Side chains at the interface of a minibinder and Rpo5

The binder covered a surface built from strands, helical segments and loops, where aromatic and aliphatic side chains lay among charged ones, several of them arginines. This surface belonged to DNA-directed RNA polymerase subunit Rpo5 from a Candidatus Woesearchaeota archaeon.

Target sequence: MAKKTPTRKSSSADNTDAKDTFNVSAHALVPKHEICAQSEKSEVLARYGVQPNQMPRISAHDPAIRHLSCKQGDLIKITRVSETAGTSVFYRIVSSE

Starting sequence of the 90-residue binder: SLEDLLFKRFRFIDKNGNIVIMQAIPEEVDGKVRPILLVEIRDKNGNIVVSALPFDSIYKLKKYLGIDPKKKIVVIGYDKERNEYIVEFQ

Co-folded model of the target and the binder:
Amino acid sequence: MAKKTPTRKSSSADNTDAKDTFNVSAHALVPKHEICAQSEKSEVLARYGVQPNQMPRISAHDPAIRHLSCKQGDLIKITRVSETAGTSVFYRIVSSE
Amino acid sequence: SLEDLLFKRFRFIDKNGNIVIMQAIPEEVDGKVRPILLVEIRDKNGNIVVSALPFDSIYKLKKYLGIDPKKKIVVIGYDKERNEYIVEFQ
Repeated sequence: MAKKTPTRKSSSADNTDAKDTFNVSAHALVPKHEICAQSEKSEVLARYGVQPNQMPRISAHDPAIRHLSCKQGDLIKITRVSETAGTSVFYRIVSSE
Repeated sequence: SLEDLLFKRFRFIDKNGNIVIMQAIPEEVDGKVRPILLVEIRDKNGNIVVSALPFDSIYKLKKYLGIDPKKKIVVIGYDKERNEYIVEFQ
């Protein structure tokens, strides 16, 4: 019986674990997700030399982005803070799955 | 190394029957690019258990999932529609 499962907040390595994501996108520890403008999408894809289907996918149903009214094919910029890398950025493509 | 895997997507089933998707991707820090492994885990019903966990190595992913660190990734198939390599740890 998993009655005690939610929201065990451990302070360190567990930020890379799924447990902290249960307290969702409003939390300060959740990476920022933003929809990229089409010009930024084009520039990012060109910079990496990839097509959209080679980028990592994020479901339109994902709690981190469903408040953003994303469309399939939108590029999402994710800004995170990590103890090893400081502030960093990576990108995902919205999929309908 | 993760750099050799950039933009490739891999799928396997973990010990609990969950579907694990992992992909090496570029991460930008101060204008410099490094590879990280981005991991999504879904249960048998397709519900997201883990949305996007970053790891800086396959070794750390094995540790997180309880996979024997001596086991290596072996490609056993390819899902053309999803552009995903189907793998096992052996």

All structures and outcomes here are model predictions, plausible but untested by experiment. Each variant was made from the best design so far, called the template, and compared with it.

The first replacement was F7A. In the binder's first strand, F7 lay against target residues Y48, V50, Q54 and M55. The predicted grip of the F7A variant on the target loosened greatly. Alanine kept no steady contact, the binder shifted, and its Q23 lost a hydrogen bond to the backbone of target Q54. A methyl group probably could not cover the largely nonpolar patch that the ring had filled. The starting design remained the template.

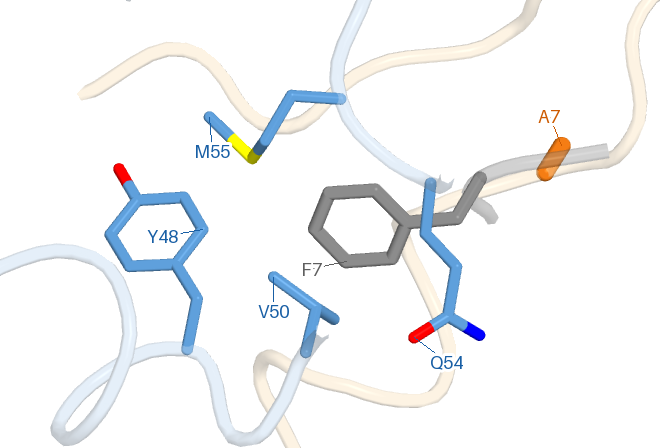
F7A beside target Y48, V50, Q54 and M55, with the old side chain in gray, the new one in orange and target residues in blue. Dashes in these pictures mark polar contacts in a single prediction; the text goes by what most predictions agree on, which may be fewer bonds.

E84D shortened an acidic side chain in the binder's sixth strand that only grazed target R57. With E84D, the modelled hold of the binder on the target was essentially unchanged. Aspartate made no lasting contact, and binder V29 lost touch with target A85. The glutamate had apparently contributed little in this template, and it was left in place.

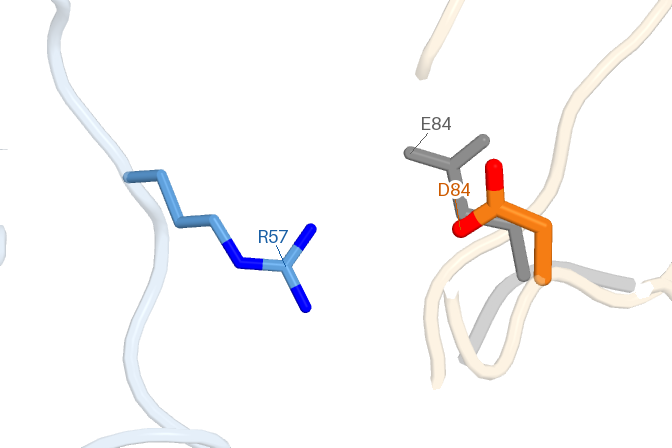
E84D with target R57.

V29K and D56S came together. Binder V29, in the second strand, rested on target A85 and S88, while D56, in a loop, had no steady partner. As a variant of the template, the pair was predicted to be a stronger binder. The pose shifted, and K29 kept the contact with S88 while hydrogen bonding to the backbone of A85. S56 stayed clear of the target. Binder R34 moved away from the like charge of target R80, although binder R82 approached target R57. Lysine can both pack with its stem and donate a hydrogen bond, and this may have helped, but neither replacement was tested alone. Both entered the template.

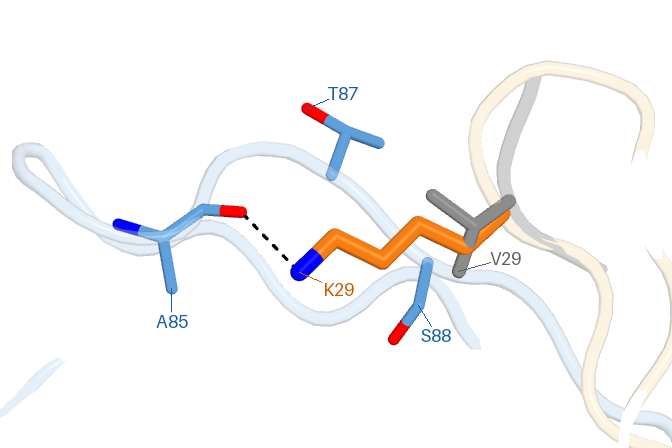
V29K with target A85, T87 and S88.

L61A trimmed a leucine in the binder's first helix that had no regular contact with the target. The computed grip of the L61A variant neither tightened nor loosened. Alanine was also out of contact, although the pose moved and binder I36 settled against target F90. The position seemed too remote to matter much, and the template kept L61.

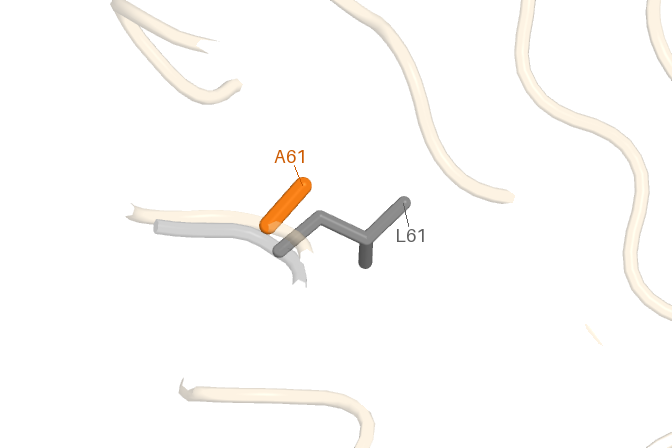
L61A, with no target residue near enough to be drawn.

A52E changed a binder loop residue that just brushed target R92. With A52E, the predicted hold on the target tightened. Glutamate formed a salt bridge with R92, hydrogen bonded to target H33, and lay against target I78, F90 and R92. The longer side chain probably occupied space that alanine had left empty, with its methylene groups on nonpolar surface and its carboxylate near polar partners. A52E was carried forward.

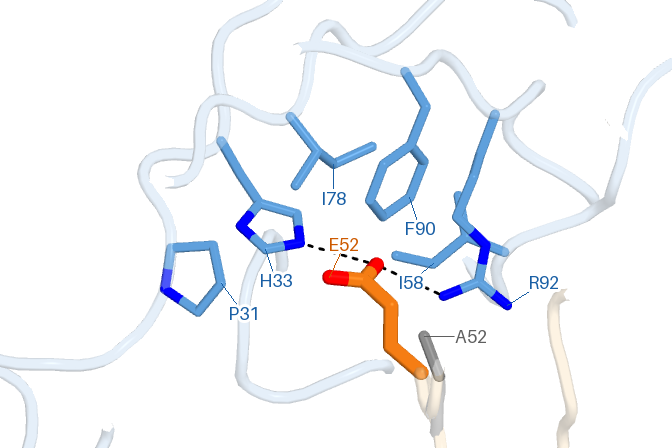
A52E near target H33, I78, F90 and R92, with the old binder laid onto the new pose.

K60N removed a positive charge from the binder's first helix, where the lysine had no stable target contact. As a variant of the template, K60N was expected to bind about equally well. Asparagine found no partner either, which suggested that the interface was indifferent to this charge. The replacement was not kept.

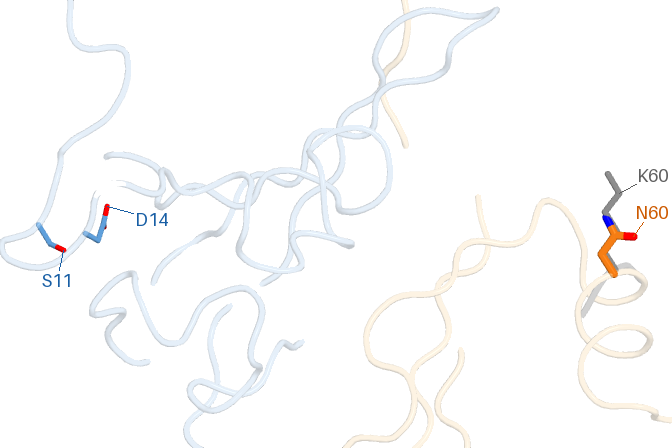
K60N with target S11 and D14.

R9Q lay in the binder's first strand. R9 hydrogen bonded to the backbone of target N53 and M55 and leaned on target R57, despite their like charges. The modelled grip of the R9Q variant stayed about the same. Glutamine kept the bond to N53, gave up the one to M55 and gained one to R57, while binder N83 also bonded to the N53 backbone. Relief from repulsion and the new bonds may have roughly balanced what was lost. R9 stayed in the template.

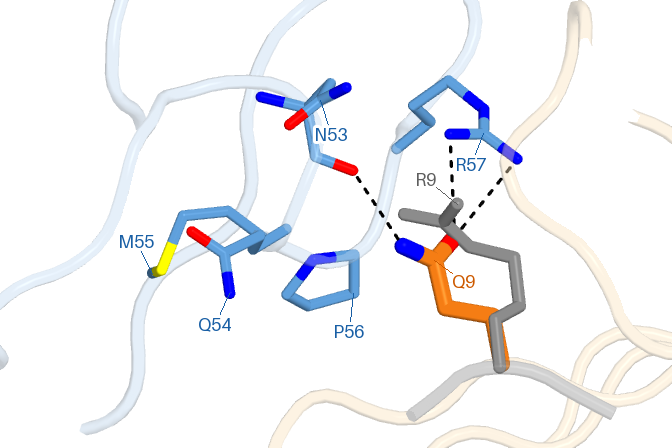
R9Q with target N53, M55 and R57.

Q23N was paired with F55V. Binder Q23, in the second strand, hydrogen bonded to the backbone of target Q54 and touched target P56, whereas F55, in the fourth strand, had no steady target contact. With these replacements, the predicted hold loosened. N23 still touched P56 but lost the hydrogen bond, and V55 made no contact. The pose shifted, and binder S51 lost its bonds to target D62 and R92. Asparagine may have been too short to reach Q54, or valine may have altered the binder's own packing, and the two could not be separated. Neither was retained.

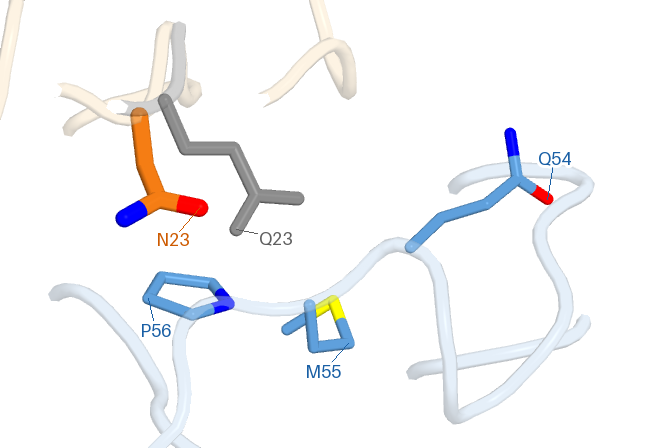
Q23N with target Q54, M55 and P56.

F7M and F55T revisited two binder positions, the ring lying on target Y48, V50, Q54 and M55, and the ring outside the interface. As a variant of the template, this pair was a far weaker binder in the model. Methionine reached V50 and M55 but not Y48 or Q54, and threonine made no contact. Binder E28 now packed against Y48. As with F7A, the loss was consistent with a need for a broad ring at position 7, though F55T may have shared the responsibility. The template kept both phenylalanines.

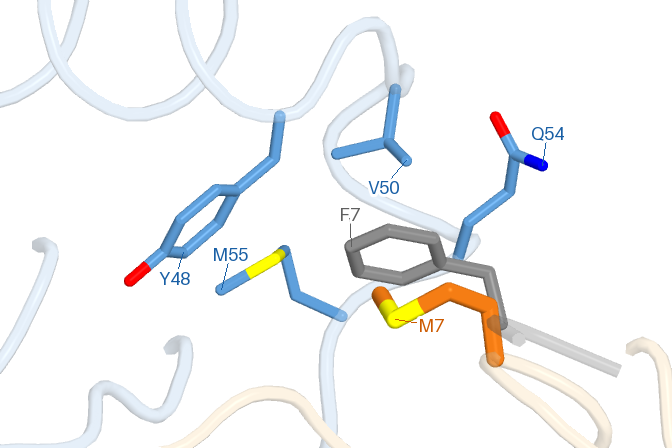
F7M with target Y48, V50, Q54 and M55.

R42P fell in the binder's third strand, where arginine made only glancing contact with target S59 and E97. The computed grip of the R42P variant loosened sharply. Proline had no steady contact and the pose shifted. Binder R9 lost its bonds to the backbone of target N53 and M55, and binder L38 left target F90. The arginine's own contacts seemed too slight to explain this. Proline lacks an amide hydrogen and restricts the backbone, so it more likely distorted the sheet supporting the interface. It was discarded.

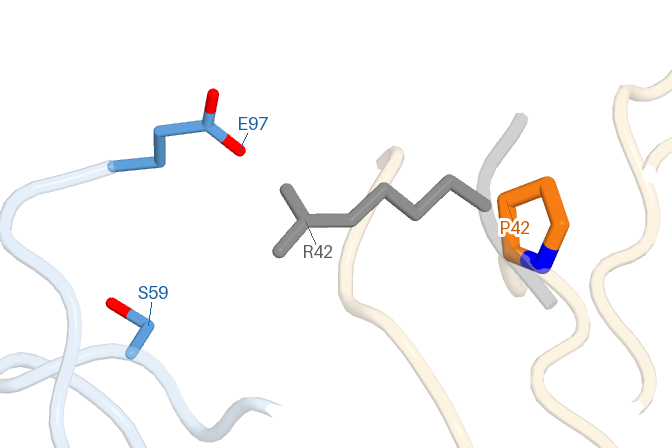
R42P with target S59 and E97.

P54L changed a proline in the binder's fourth strand that rested on target R80. With P54L, the hold on the target was predicted to tighten. Leucine kept R80 and also reached target F90. Some packing was lost elsewhere, between binder L38 and F90, and between binder E52 and target I78 and R92. A branched nonpolar side chain probably fitted well between the arginine's stem and the aromatic ring, and the strand may also have benefited from losing a proline. P54L joined the template.

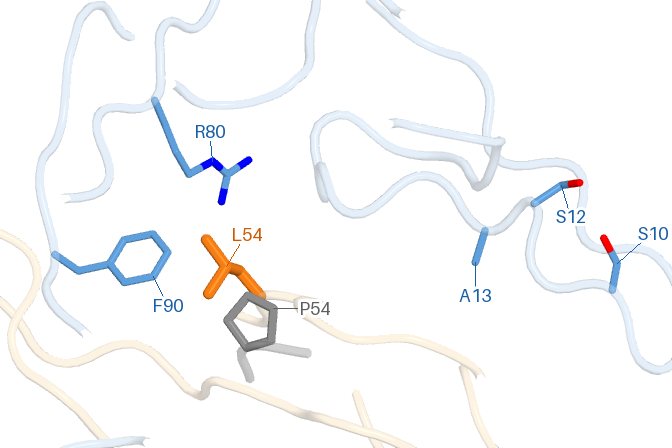
P54L with target R80 and F90.

E52R and L54D were then made together. Binder E52 had a hydrogen bond to target H33, a salt bridge to R92 and contact with F90, while binder L54 lay on target R80 and F90. As a variant of the template, the pair was expected to bind more weakly. In a shifted pose, R52 formed a salt bridge with target D62 and D54 formed one with target R80, as did binder E27. However, neither new residue touched F90, although binder I36 and L38 now did, and target R92 lost its contacts with binder L38, E40 and S51. The new ion pairs apparently did not repay these losses, though neither replacement could be blamed alone. The template was unchanged.

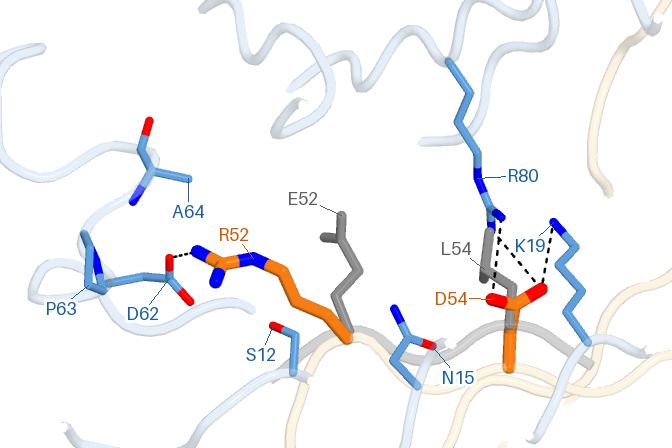
E52R and L54D with target D62 and R80.

E52L put a nonpolar side chain in place of that same binder glutamate, the partner of target H33, F90 and R92. The predicted grip of the E52L variant neither tightened nor loosened. Leucine lost both polar interactions but stayed on F90. The pose shifted, binder L38 regained F90, and binder E27 paired with target R80. The charge at position 52 therefore seemed dispensable, perhaps because packing on F90 mattered more or because the other contacts compensated. E52 was retained.

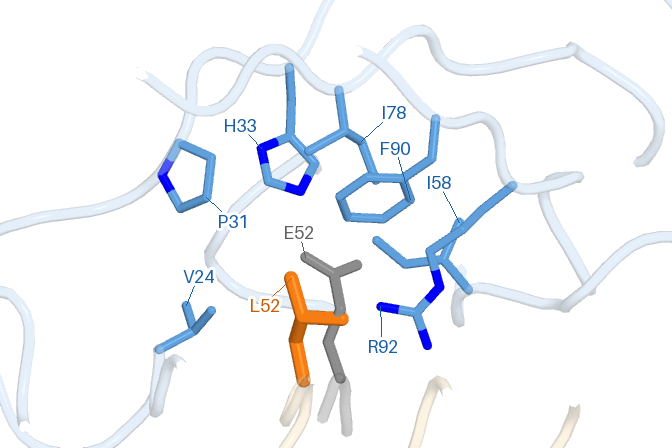
E52L with target H33, I78, F90 and R92.

L38P altered the binder's third strand, where leucine lay against target P56 and R92. With L38P, the modelled hold became much looser. Proline hardly reached R92 and the binder shifted. Binder E40 lost its salt bridge to R92, and binder R9 lost its bonds to the backbone of target N53 and M55. This proline probably both removed useful packing and disturbed the strand, and it was not adopted.

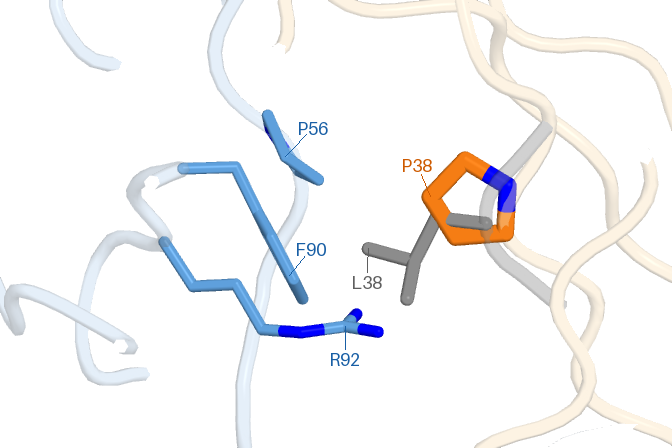
L38P with target P56, F90 and R92.

L53Y enlarged a residue in the binder's fourth strand that had no steady target contact. As a variant of the template, L53Y was an equally effective binder by prediction. Tyrosine likewise found no lasting partner. Neighbouring side chains in a strand point in opposite directions, which may explain why this position stayed out of the interface while position 54 took part. The template kept L53.

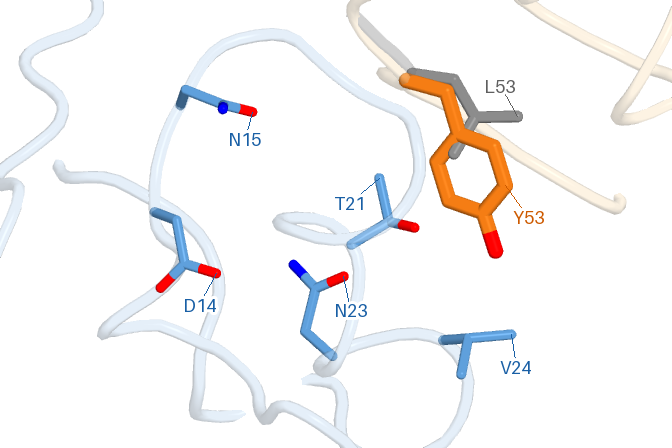
L53Y with target D14, N15, T21, N23 and V24.

L54Y placed a ring where the binder's leucine touched target R80 and F90. The computed grip of the L54Y variant loosened greatly. Tyrosine kept R80 but lost F90, the pose shifted, and binder R9 lost its bond to the backbone of target N53. The rigid ring was probably too bulky to sit as leucine had. Of the residues tried here, only leucine reached F90, and it remained in the template.

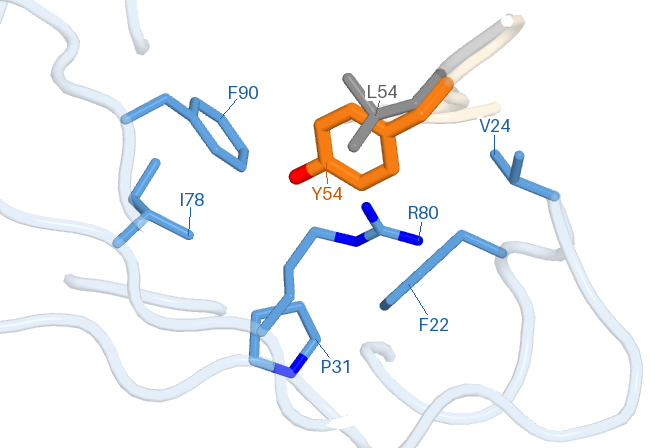
L54Y with target I78, R80 and F90.

The best design overall carried V29K, A52E, P54L and D56S. It was predicted to bind far better than the starting design, and its interface was modelled with confidence.

Final sequence: SLEDLLFKRFRFIDKNGNIVIMQAIPEEKDGKVRPILLVEIRDKNGNIVVSELLFSSIYKLKKYLGIDPKKKIVVIGYDKERNEYIVEFQ

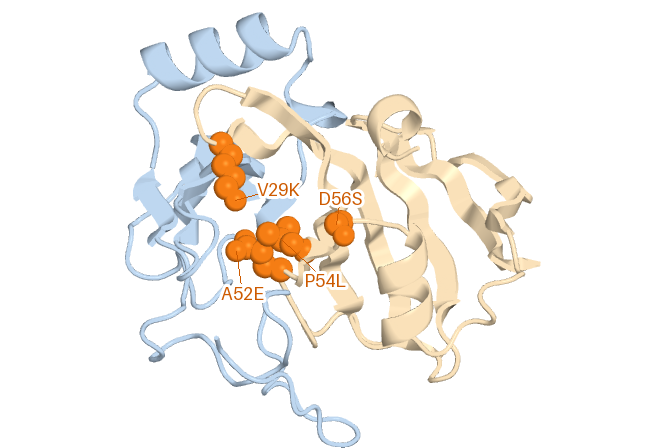
The whole final complex, with the target in pale blue, the binder in pale orange and side chains that differ from the start as orange spheres.

For this target, the predictions favored phenylalanine at binder position 7, over target Y48, V50 and M55, and leucine at position 38, over target P56 and R92. Around target F90, they favored leucine at binder position 54 and a side chain longer than alanine at position 52, either glutamate or leucine. Polar contacts surrounded this packing. Arginine or glutamine at binder position 9 bonded to the target backbone, as did Q23 and K29, although the evidence for those two came from paired replacements. Binder I25, E27, E28, E40 and S51 also made contacts but were never varied.

The predictions argued against proline at binder strand positions 38 and 42, alanine at position 7, tyrosine at position 54, and exchanging the side chains at 52 and 54 together for ones that made salt bridges but missed target F90. The replacements tried at binder positions 53, 60, 61 and 84 made little predicted difference.